Designing a minibinder against MinC

How can a small protein cover a patch of greasy side chains while also satisfying the backbone hydrogen bonds of an exposed strand? That was the problem posed by this site on MinC, a septum site-determining protein from Bacillota. The structures here were all modelled, and every verdict on binding was a prediction drawn from them, with nothing measured.

The target sequence was: MTRETVNNSSSTKPSVDSGFPIELEGLVDDNTILVQRTLRSGQSICHDGNVVVMGDVNPGAEIVAAGNIIVMGALRGVVHAGAQGDNDALVLAFRLRPTQLRIANHITRPPEEEESDPDYPEVARIKNDVVTIETFNAQMK

The starting binder, 66 residues long, was: MEKLIEVFKKILRVLIRRYDYLKNGEYDYDDDNVYFVGLDGDDDEIIEIISKAIKFFKKMIKYVEQ

Predicted structure:
Amino acid sequence: MTRETVNNSSSTKPSVDSGFPIELEGLVDDNTILVQRTLRSGQSICHDGNVVVMGDVNPGAEIVAAGNIIVMGALRGVVHAGAQGDNDALVLAFRLRPTQLRIANHITRPPEEEESDPDYPEVARIKNDVVTIETFNAQMK
Amino acid sequence: MEKLIEVFKKILRVLIRRYDYLKNGEYDYDDDNVYFVGLDGDDDEIIEIISKAIKFFKKMIKYVEQ
């Protein structure tokens, strides 16, 4: 009776697997997916990089990204950017109304009313150890 | 903010190459570790989505750089 382990690669260490750059967190920013549709309730994405949704993220949808999350429409689902501890990750959406928003280890809930003009997208990022939501405009330089 | 600009520029570059591929059949095999997901199959619909995304990211880059 044999174990189900794959023992085909007993000569492990000698194989230099890629000469890849010595990057502790290079995975966070090197790998971006572009989702060409709206995420609907019950759909989820877990990605070891940046996630861009070229549509909406509906309530009941979820995104977990090691990097940034960018939503071109209304973000109404649950999102977690910087999921491996990247405090510099951000969440950008045309309308930022998440059910829950987390960046690295910081969680926030959005206010239940929106009175801002939709002329500018909104961005969430950590500032002074707090998740801060701002309009994304020329003043953000 | 420098990291954000680099992300936007990388995405914009990939979007423009995808647009050119879908319009002209010219594809640049330079990979930037940006992948498309959720394909619908109709090139005309995808072209429209990509065109809107290009305008979006050009605007975002402009806000940050200037």

The binder laid a strand alongside the target's T32, L34 and Q36, and set two helices against a surface that included target residues M54, I70, M72 and F136. Each round mutated the best design so far, which I'll call the reference.

The first round changed V to L at position 64, in the second helix, where valine rested against the target's F136. Predicted binding was essentially unchanged, and the reference stayed. Leucine met the same ring, and its extra carbon found no new partner.

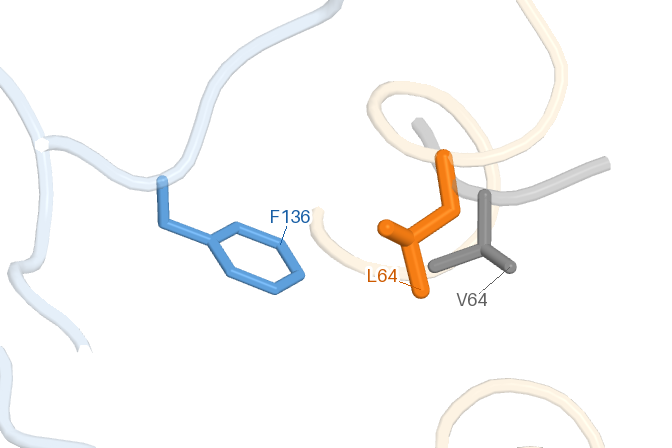
V to L at position 64 beside target F136, with the old side chain gray, the new one orange and target residues blue. Throughout, dashed lines are the polar contacts of just the one model drawn; only those that persist from model to model count as bonds in the text.

Round two combined F to V at position 8, F to M at position 36 and F to T at position 57. On the target, the first ring had touched I70, L92 and F136, the second L34 and Q36, and the third V52 and I70. The set was predicted to weaken binding. No reliable pose emerged, so lost hydrophobic bulk was only a plausible explanation.

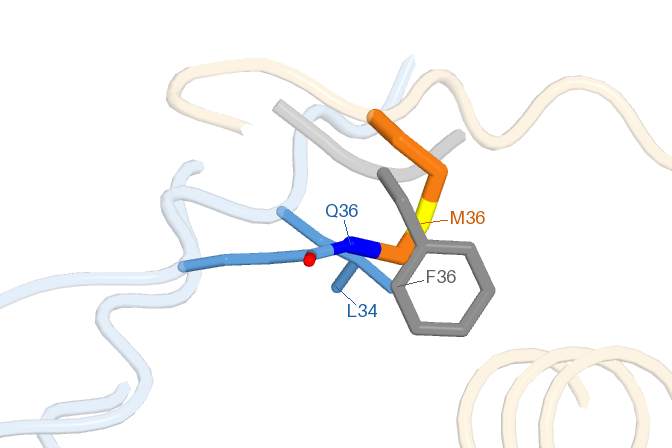
F to M at position 36, with target L34 and Q36.

Round three tried K to R at position 59, where lysine had no lasting contact with MinC. The prediction hardly moved, and the mutation was left behind. Arginine kept the charge and likewise found no partner.

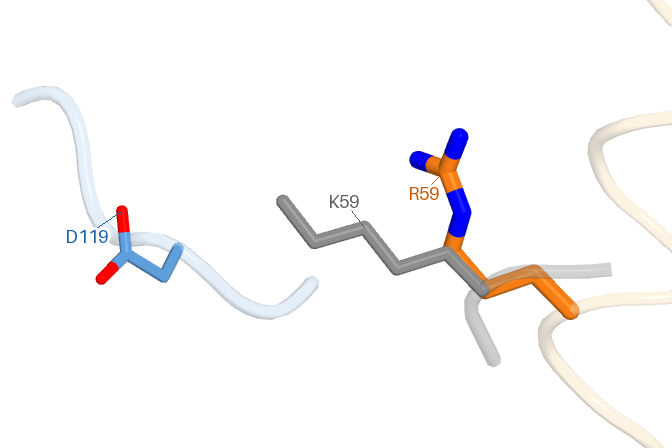
K to R at position 59, with target D119.

In round four came K to Y at position 3, Y to I at position 63 and V to L at position 64. The lysine had been unengaged, the tyrosine had touched target Y120, F136 and N137, and the valine target F136. Together they were predicted to strengthen binding, making a new reference. Positions 63 and 64 kept their partners, while binder Y3 grazed target N68. The leucine alone had been neutral, suggesting a role for the other mutations, but the contacts did not reveal it.

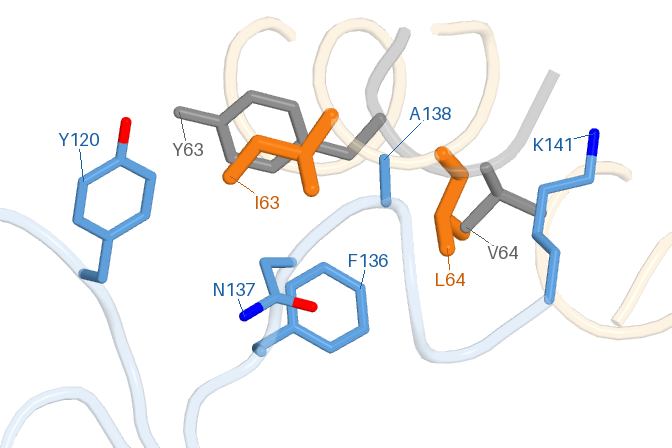
Y to I at position 63 and V to L at position 64, with target Y120, F136 and N137.

Round five made Y to I at position 35, V to D at position 37 and I to E at position 49. The first two residues had paired with the target's strand, and the third had leaned on target M54. Binding was predicted to weaken. The pose shifted, and both strand positions lost their backbone hydrogen bonds. Aspartate, charged and a poor strand former, probably suited valine's spot against target I33 and V35 badly, though it was not tested alone.

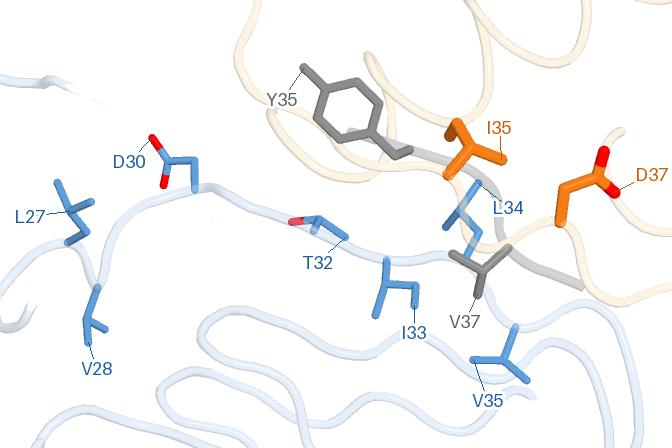
Y to I at position 35 and V to D at position 37, along target T32 to V35.

Round six changed I to M at position 46, where isoleucine only brushed target Q36. This was predicted to weaken binding. Methionine reached target Q36 and M54, but the binder moved, gaining some contacts while its I11 and V34 stopped packing against target T32. In this setting, a closer local fit apparently came at a cost elsewhere.

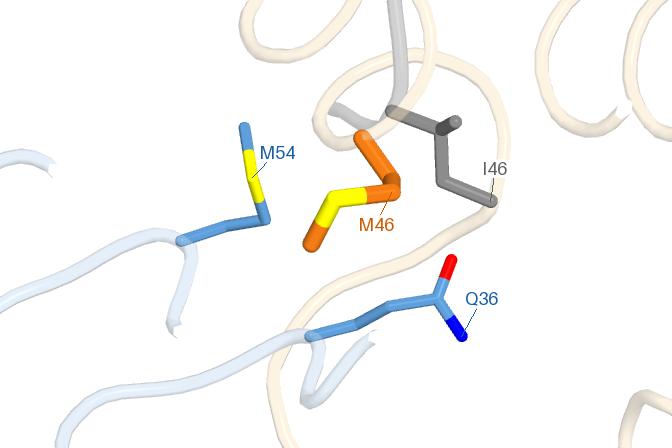
I to M at position 46, with target Q36 and M54.

Round seven joined R to W at position 18, I to M at position 46 and I to T at position 50. All three old residues had skimmed target Q36, and the last also target M54. Predicted binding weakened sharply. The variant could not be placed with confidence, leaving the cause open.

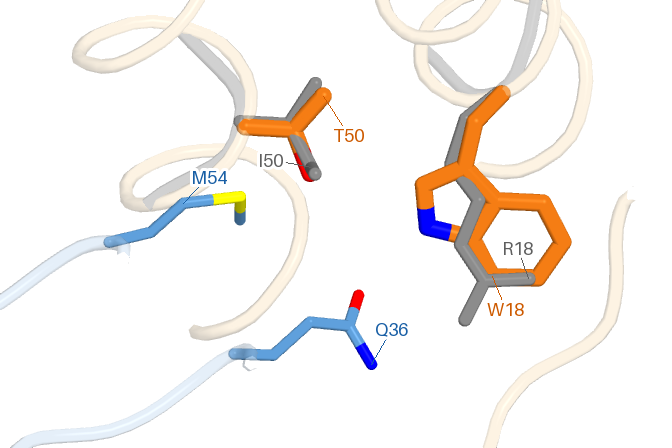
R to W at position 18 and I to T at position 50, with target Q36 and M54.

Round eight paired L to R at position 15 with V to T at position 37. The leucine had lain against target L34 and M54, and the valine, in the paired strand, against target I33 and V35. The pair was predicted to weaken binding greatly, and gave no dependable pose. Both mutations brought polar groups to nonpolar surfaces, where shedding water would probably be costly.

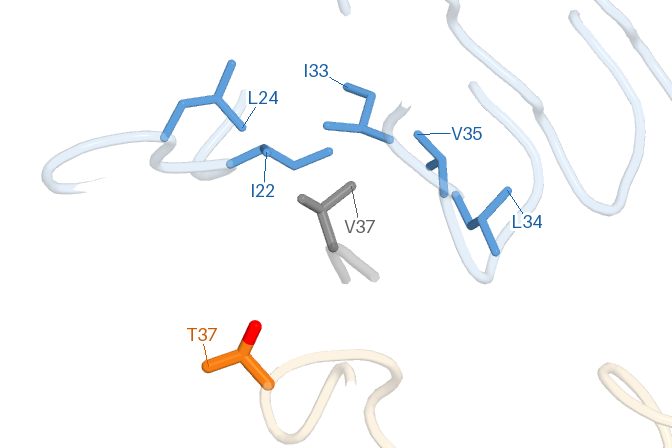
V to T at position 37, with target I33, L34 and V35.

Round nine brought E to S at position 2, I to M at position 46 and I to E at position 49. The glutamate had no steady partner, while binder I46 brushed target Q36 and binder I49 rested on target M54. This combination was predicted to strengthen binding and became the reference. In a shifted pose, binder M46 met target Q36, and binder L4 settled on target F136 and M140. Two of these mutations had appeared in losing variants, so their effect seemed to depend on their company.

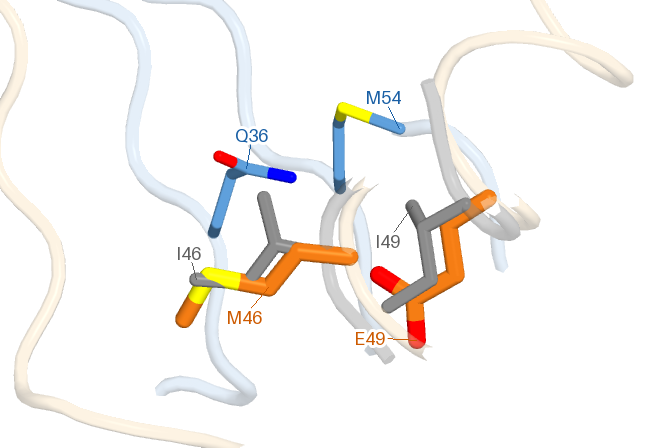
I to M at position 46 and I to E at position 49, with target Q36 and M54.

Round ten tried Y to W at position 3, E to N at position 26 and M to I at position 60. The tyrosine had hydrogen-bonded to target N68, the glutamate had been free, and the methionine had touched target Y120 and F136. Much weaker binding was predicted. Tryptophan lost the hydrogen bond, and isoleucine traded target Y120 for L92 as the pose moved. Either change could have contributed.

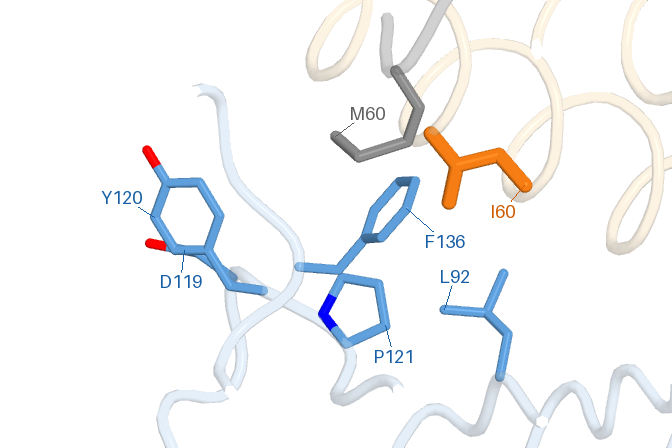
M to I at position 60, with target L92, Y120 and F136.

Round eleven changed L to F at position 15, in the first helix, where leucine now touched only target L34. The mutation was predicted to strengthen binding and was carried forward. With some movement of the binder, phenylalanine spanned target L34, V52, M54 and M72. The larger ring probably filled a hydrophobic hollow that leucine had only partly occupied.

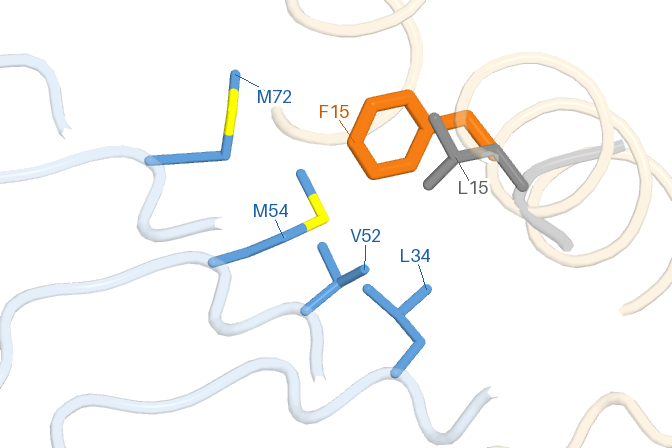
L to F at position 15, with target L34, V52, M54 and M72.

Round twelve made Y to I at position 35 and D to E at position 40. The tyrosine had backbone bonds to target T32 and L34 and lay against target I33, while the aspartate sat unengaged in a loop. Predicted binding held level, so the reference stood. Isoleucine preserved the strand contacts, and glutamate formed a salt bridge with target R40. Exposed ion pairs often add little, which may have applied here.

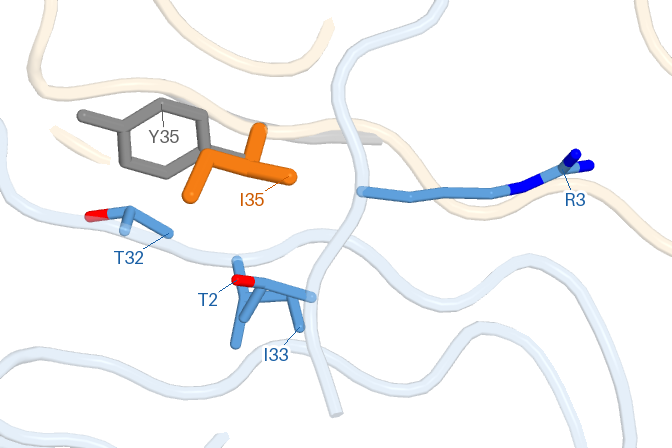
Y to I at position 35, with target T32 and I33.

Round thirteen combined Y to W at position 3, V to N at position 34 and E to L at position 49. The tyrosine had hydrogen-bonded to the backbone of target D88, the valine had grazed target D30 and T32, and the glutamate had hydrogen-bonded to target Q36. Binding was predicted to weaken severely, with no trustworthy pose. Removing the hydroxyl and carboxylate may have mattered, as may asparagine's poorer fit to a strand.

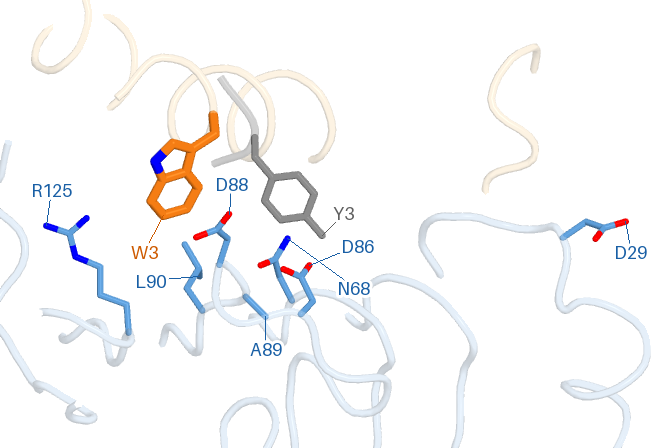
Y to W at position 3, with target N68, D88 and L90.

In round fourteen the mutations were F to V at position 8, Y to H at position 35 and I to L at position 63. Their target partners had been L92 and F136 for the first, the strand around I33 for the second, and Y120, F136 and A138 for the third. The prediction was a large weakening of binding. Histidine kept the backbone bonds, but positions 8 and 63 lost steady contact, suggesting that the cluster around target F136 had loosened.

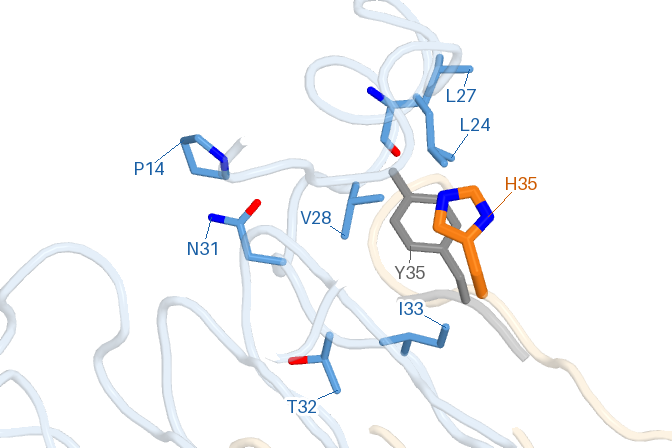
Y to H at position 35, with target T32 and I33.

Round fifteen paired I to T at position 11 with Y to I at position 35. The isoleucine had touched target V52 and I70, and the tyrosine the target's strand. The pair was predicted to strengthen binding and gave the next reference. Threonine retained target I70, and the strand pairing survived. Elsewhere, binder Y3 hydrogen-bonded to target N68 and binder K10 formed a salt bridge with target D30. The first helix may have seated better, though neither mutation was isolated.

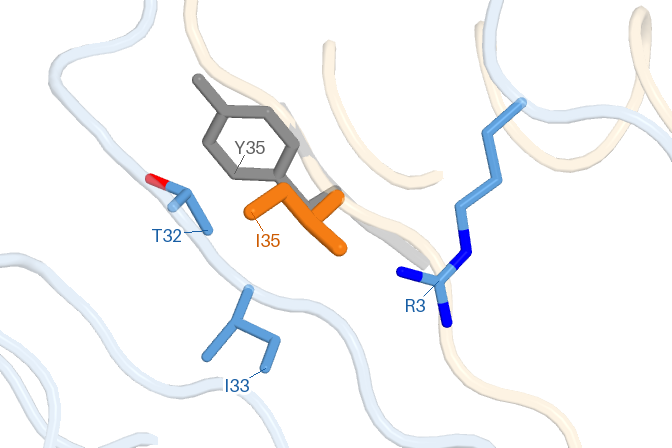
Y to I at position 35, with target R3, T32 and I33.

Round sixteen tried K to N at position 10, R to W at position 18 and I to T at position 50. The lysine had paired with target D30, the arginine had engaged target L34 and Q36, and the isoleucine target M54. Predicted binding weakened. Tryptophan kept arginine's contacts, so the lost salt bridge and threonine's looser contact with target M54 were likelier causes.

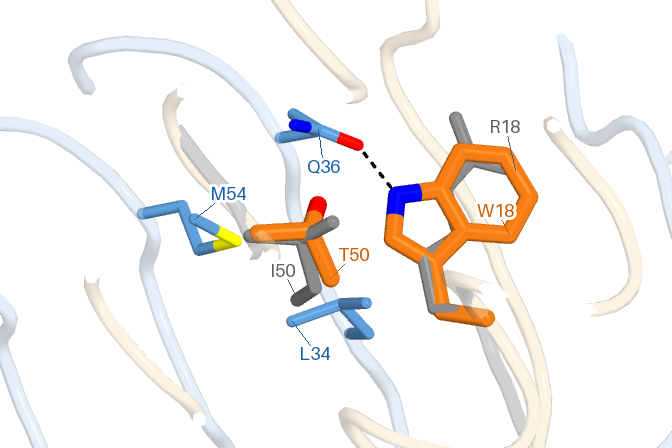
R to W at position 18 and I to T at position 50, with target L34, Q36 and M54.

Round seventeen changed D to H at position 20 and K to R at position 62. The aspartate had hydrogen-bonded to target S15, and the lysine had rested on target F20. No real change in binding was predicted, and neither was kept. Histidine lost the bonds and arginine moved to target I22, hinting that these contacts with a target loop were dispensable.

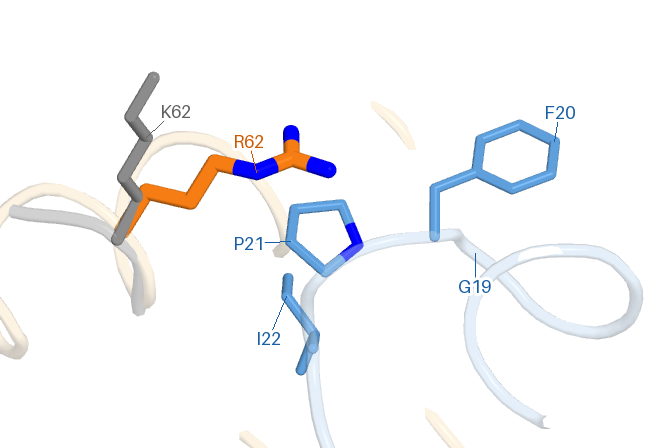
K to R at position 62, with target F20 and I22.

Round eighteen made R to Y at position 18, D to M at position 20 and L to M at position 64. On the target, the arginine had touched L34 and Q36, the aspartate S15, and the leucine F136 and M140. These were predicted to weaken binding. Tyrosine kept the same partners, but binder M20 swapped hydrogen bonds for contact with target P14, and binder M64 lost target M140. The second helix also gave up contacts with target Y120 and P121, which may explain the decline.

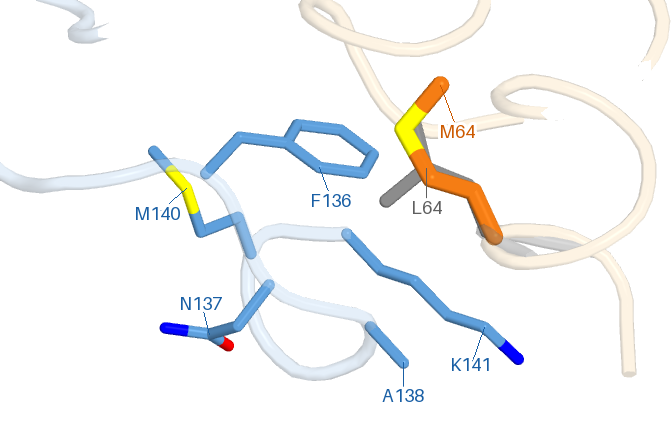
L to M at position 64, with target F136 and M140.

The best design was therefore the one from round fifteen, with a confidently modelled interface and far stronger predicted binding than the start. Its sequence was: MSYLIEVFKKTLRVFIRRYDYLKNGEYDYDDDNVIFVGLDGDDDEMIEEISKAIKFFKKMIKILEQ

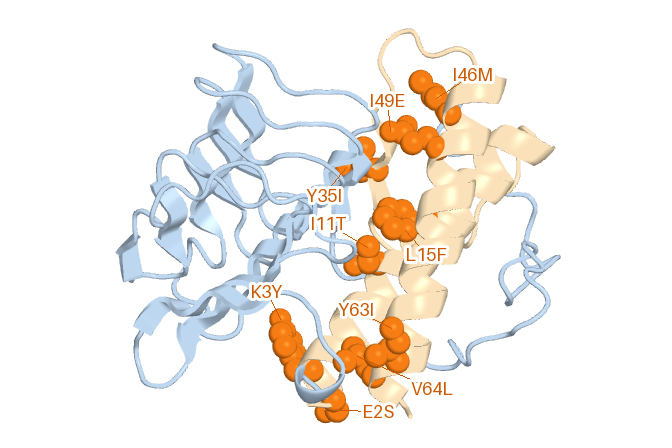
The final complex, with the target pale blue, the binder pale orange and side chains that differ from the start as orange spheres.

So what did this target want? The predictions favored a binder strand paired with target T32, L34 and Q36, with valine at position 37 and isoleucine or tyrosine at position 35. The clearest single preference was for phenylalanine at position 15, against target L34, V52, M54 and M72. Around target F136, they favored a hydrophobic cluster of binder F8, M60, I63 and L64.

At the rim, the favored design set binder Y3 against target N68, binder K10 against target D30, and binder E49 against target Q36, though the evidence for these came from grouped mutations. With the same caution, the predictions argued against charged or polar side chains at positions 15, 37 and 50, a small residue at position 8, and tryptophan at position 3. They rewarded the fit of the whole binder, and an added local contact did not ensure that.